# A minibinder against a BrnT family toxin

The target was a BrnT family toxin from Cyanophyceae.

Target sequence: MFPLQKEAEMVFFDPLAIHDLDPGCITEERFIAVGMGNMGSLLVVIYTLRGEVIRLISARRATKQERKTYEKGI

Starting binder: QPARDLPLPPLGPQPEDGSPGEAWAAALLPRTGSPAEAERVFRRRYARIRAQYERLIRESRSPAHRALARRSLESLREYKRELDQ

Every structure and outcome here was predicted by computer, and none was measured in an experiment.

## The helices facing target P15 and L16

The first mutant changed the binder from R to T at position 44, R to L at 45 and I to V at 49, and computed binding went down. All three sat in the second helix. Binder R45 had rested against target L16 and G73, which leucine only grazed, while T44 stayed marginal and V49 fell out of contact. The binder's W24 and L28 also left target P15, so looser coverage of this nonpolar patch may have been the cost.

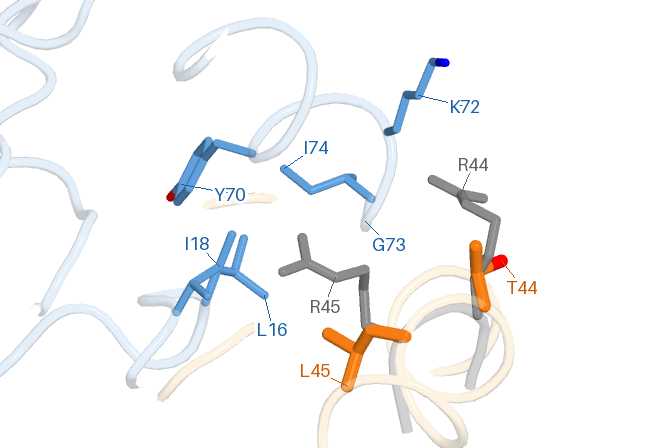
R to L at position 45 and R to T at 44, with old side chains gray, new ones orange and target residues, including L16 and G73, blue. Here and below, any dashes link polar atoms that lie close in one sampled model; the discussion ignores those that don't recur across predictions.

With P to K at position 10, L to I at 28 and R to N at 45, the binder was less likely to bind than the starting design, by the model. N45 kept arginine's packing and added a hydrogen bond to the backbone of target G73. However, K10 lost proline's contact with target F13, and I28 merely brushed target P15 where leucine had covered P15 and L16. Those losses plausibly outweighed the new bond.

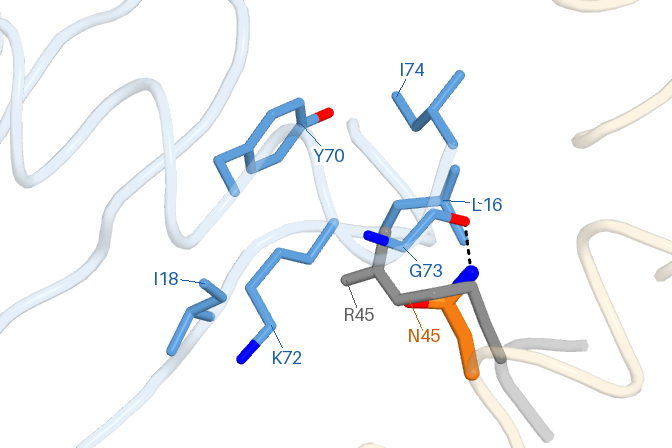
R to N at position 45, near target L16, I18 and G73.

Substituting R to K at position 31, R to Y at 61 and H to F at 65 left computed binding about level. K31 preserved the salt bridge to target D14. Y61 lost the one to target E29 but kept its backbone hydrogen bond, and F65 packed against target Y47 where histidine had hydrogen-bonded. These exchanges were either individually mild or offsetting, and the starting design remained the best design so far.

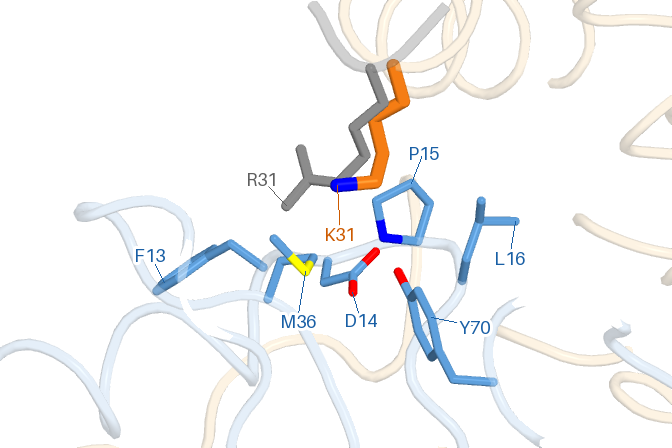
R to K at position 31, beside target D14, P15 and L16.

## Along the target's strands

Computed binding fell sharply with R to V at position 48, R to P at 55 and S to H at 60. The original residues had, respectively, leaned on target I18, paired with D20 and hydrogen-bonded to E29. The model could not place this mutant reliably, so its contacts were unknown. Proline inside the second helix was a natural suspect, since it lacks the amide hydrogen that a helix needs.

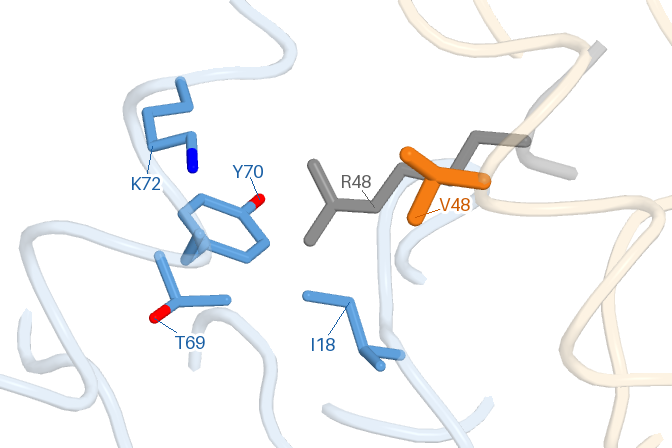
R to V at position 48, with target I18, T69, Y70 and K72.

The mutant with L to I at position 8, L to S at 28 and S to R at 62 was far less likely to bind, by the model. Binder L8 had nestled among target L49, V53 and I54 while pairing backbones with E52. Binder L28 had covered target P15 and L16, and the S62 backbone had bonded to target E29. No dependable complex emerged to show which site suffered most.

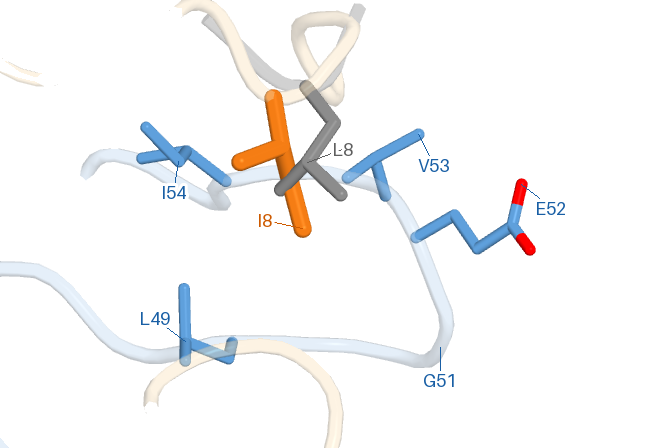
L to I at position 8, among target L49, E52, V53 and I54.

Combining L to I at position 8 with L to W at 28 and R to Q at 48 also sent computed binding far down, with no trustworthy placement. Isoleucine branches next to the backbone and might have fitted the site by target I54 poorly. Yet both mutants carrying it also removed binder L28, so the blame could not be separated.

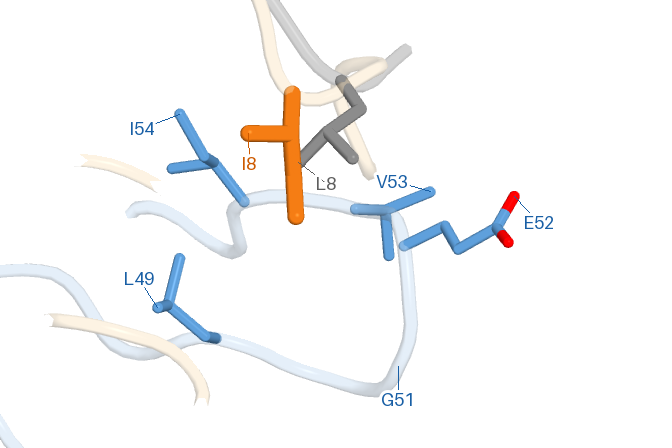
L to I at position 8, alongside target L49 and G51 through I54.

Next came A to L at position 27, R to M at 48 and Q to E at 52, which made binding much less likely in the model. Binder A27 had touched target P15, and R48 and Q52 had lain against target I18. Q52 had also hydrogen-bonded to the backbone of target A17 and H19. The new arrangement was uncertain, but glutamate cannot donate hydrogen bonds as glutamine's amide does, which may have mattered.

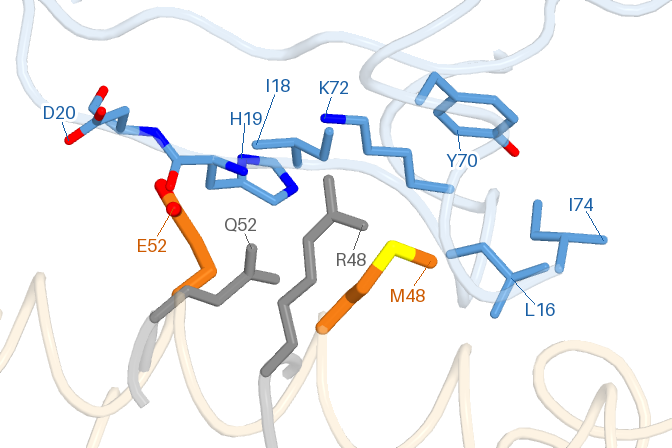
R to M at position 48 and Q to E at 52, laid onto the earlier design's pose near target I18 and H19.

P to T at position 9, P to R at 13 and L to Y at 56 brought a steep drop in computed binding. The binder's prolines had met target F12, I54 and P15, and its L56 had fitted against target D20 and L21. The model found no convincing docking. A floppier loop or an oversized ring at 56 could each have contributed.

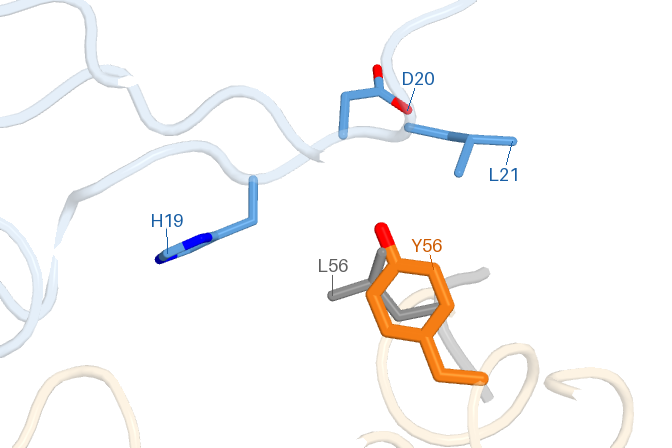
L to Y at position 56, by target H19, D20 and L21.

After P to H at position 13, V to I at 41 and R to K at 45, the model judged binding far less likely. Binder P13 had contacted target P15, while V41 and R45 had both contacted target L16. This patch may tolerate little change in shape, although without a reliable structure that remained a guess.

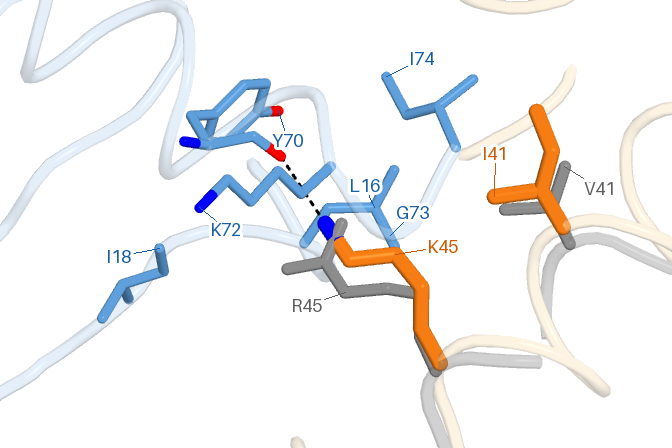
R to K at position 45 and V to I at 41, around target L16 and G73.

Computed binding dropped a long way with L to K at position 11, R to H at 44 and Q to E at 52. Binder L11 and R44 had only skimmed the target, whereas Q52 had held the backbone of target A17 and H19. The complex was again unresolved, adding to the suspicion around glutamate without isolating it.

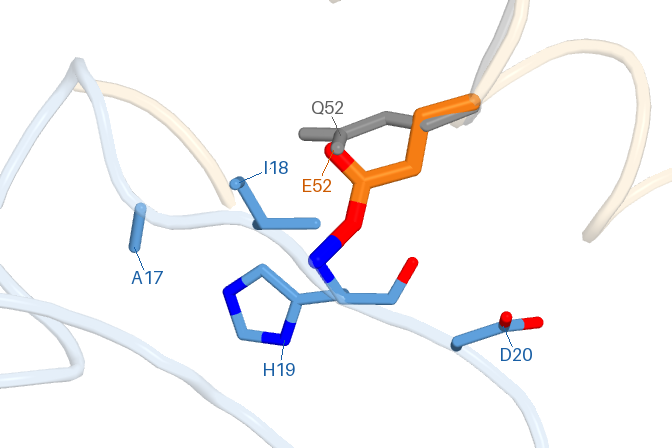
Q to E at position 52, facing target A17 through D20.

A mutant carrying L to E at position 6, R to L at 31 and R to T at 48 was less likely to bind, by the model. In the binder's short strand, E6 kept the backbone pairing with target I54 but lost leucine's packing on target L56 and put a negative charge near target E9. L31 gave up the salt bridge to target D14, and T48 no longer reached target I18. Any of these could have hurt, and the starting design still stood.

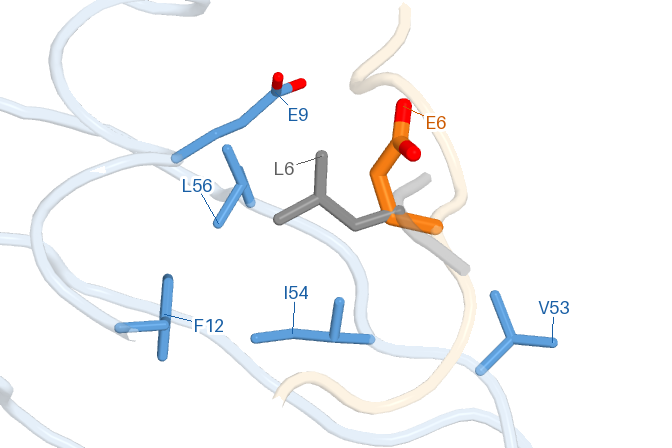
L to E at position 6, near target E9, F12, I54 and L56.

## The rim and the binder's second and third helices

With P to D at position 2, I to L at 49 and S to A at 72, computed binding went up. The contacts did not explain why. Binder D2 and A72 had no lasting target partner, L49 only brushed target P15 and A17, and binder R61 even lost its salt bridge to target E29. This became the best design so far, and all three substitutions were carried forward.

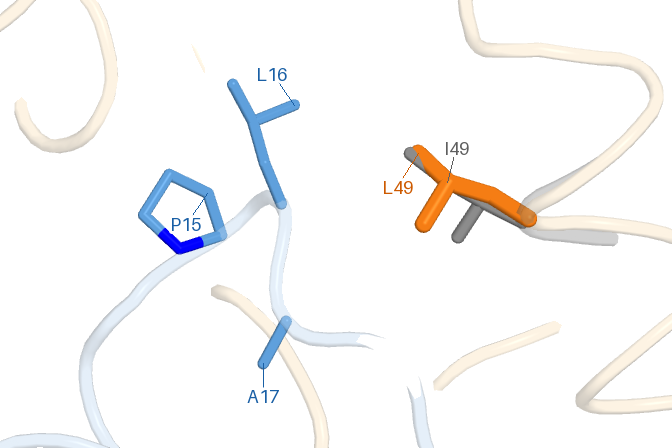
I to L at position 49, with target P15, L16 and A17.

On that background, Q to I at position 52, L to K at 56 and S to Q at 62 made binding far less likely, by the model. No reliable placement was found. Isoleucine could not have reproduced glutamine's side-chain bonds to target A17 and H19, and lysine brought a charge where leucine had met target L21. Binder S62 had used its backbone to bond, making it a weaker suspect.

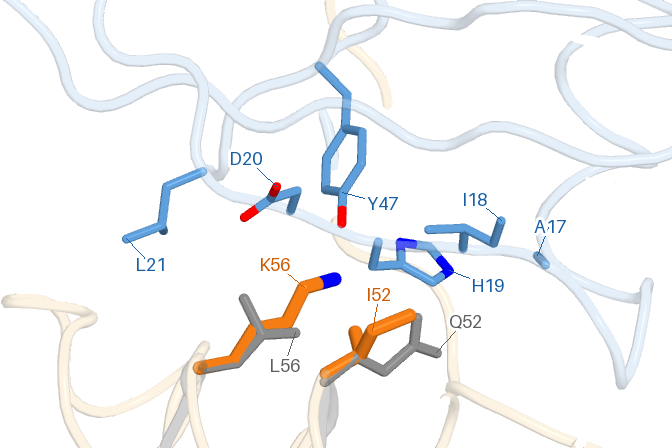
Q to I at position 52 and L to K at 56, laid onto the earlier design's pose beside target A17 through L21.

R to L at position 44, R to K at 45 and L to T at 56 lowered computed binding greatly. Binder L44 still packed on target G73, and K45 on target L16 and I74. The shorter T56, however, lost target D20 and L21, and binder Q52 stopped packing on target I18. That pointed toward position 56, though the accompanying substitutions prevented a firm assignment.

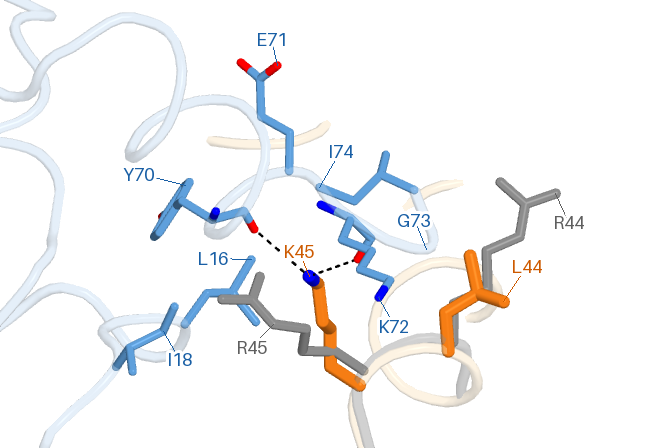
R to K at position 45 and R to L at 44, with target L16, Y70, G73 and I74.

Computed binding was essentially unchanged by Q to P at position 1, E to D at 59 and S to A at 62. In the best design so far, positions 1 and 59 had made only glancing contacts. A62 kept the backbone hydrogen bond to target E29, which needed no serine hydroxyl. These substitutions were not retained.

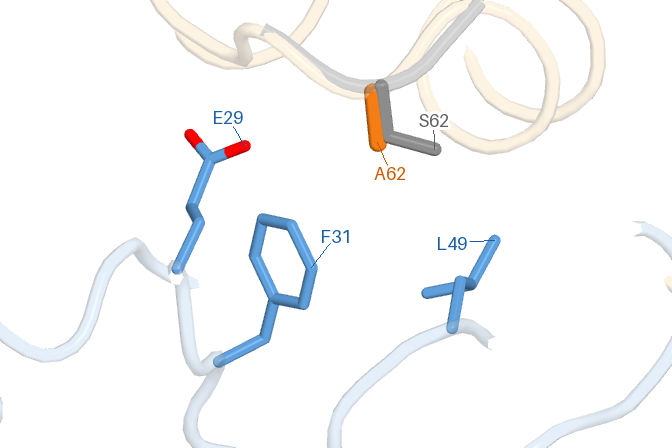
S to A at position 62, near target E29, F31 and L49.

The mutant with R to N at position 45, A to E at 64 and H to F at 65 was more likely to bind, by the model, and was kept. N45 stayed on target L16 and exchanged hydrogen bonds to the backbone of target L16 and Y70 for bonding to G73. F65 lay against target F31, Y47 and L49, a largely nonpolar surface suited to a phenyl ring, while E64 only grazed target L49. N45 and F65 had each appeared earlier in other company without a gain, so no single substitution could take the credit.

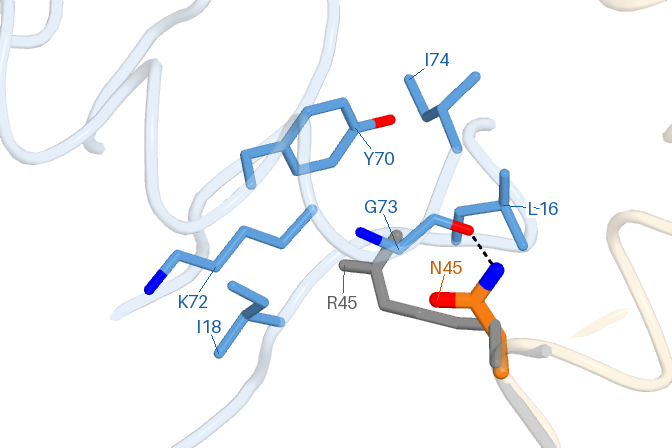
R to N at position 45, with target L16, Y70, G73 and I74.

## The whole interface

That mutant was the best overall, and its computed binding was far above the start's. It carried D2, N45, L49, E64, F65 and A72. In its confidently predicted complex, binder D2 also formed a salt bridge with target R55.

Final binder: QDARDLPLPPLGPQPEDGSPGEAWAAALLPRTGSPAEAERVFRRNYARLRAQYERLIRESRSPEFRALARRALESLREYKRELDQ

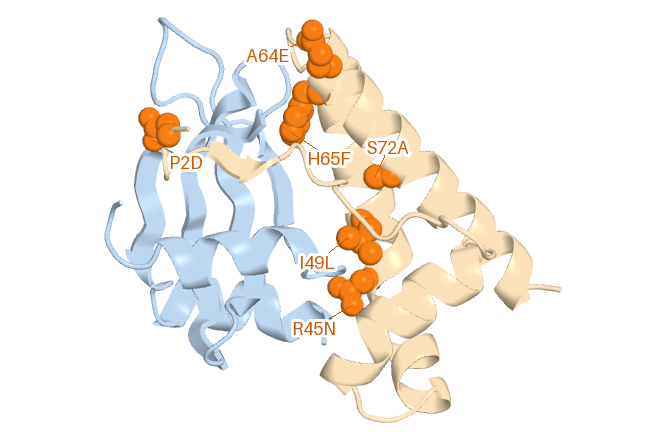
The final complex, with the target pale blue, the binder pale orange and side chains that differ from the start as orange spheres.

The predictions favored a binder that paired its backbone with target E52, I54 and L56, backed by nonpolar L6, L8 and P9 and an acidic D5 facing target R55. They favored close nonpolar cover of target P15 and L16 by binder P13, W24, A27, L28 and V41, with a positive residue at 31 for target D14.

Along the binder's second helix, the preferred design had N45, R48 and Q52 hydrogen-bonding to target backbone, R55 pairing with target D20, and L56 resting on target L21. Beyond it, binder residues 60 to 62 held target E29, largely through their backbone, and an aromatic ring at 65 met target F31, Y47 and L49.

The predictions disfavored every mutant that replaced binder L8, L28, R48, Q52 or L56, as well as those that put an acid at position 6 or a proline in the second helix. Because substitutions always came in groups, these preferences were inferences about individual positions. The predicted gains came with those anchoring residues intact and the positions around them changed.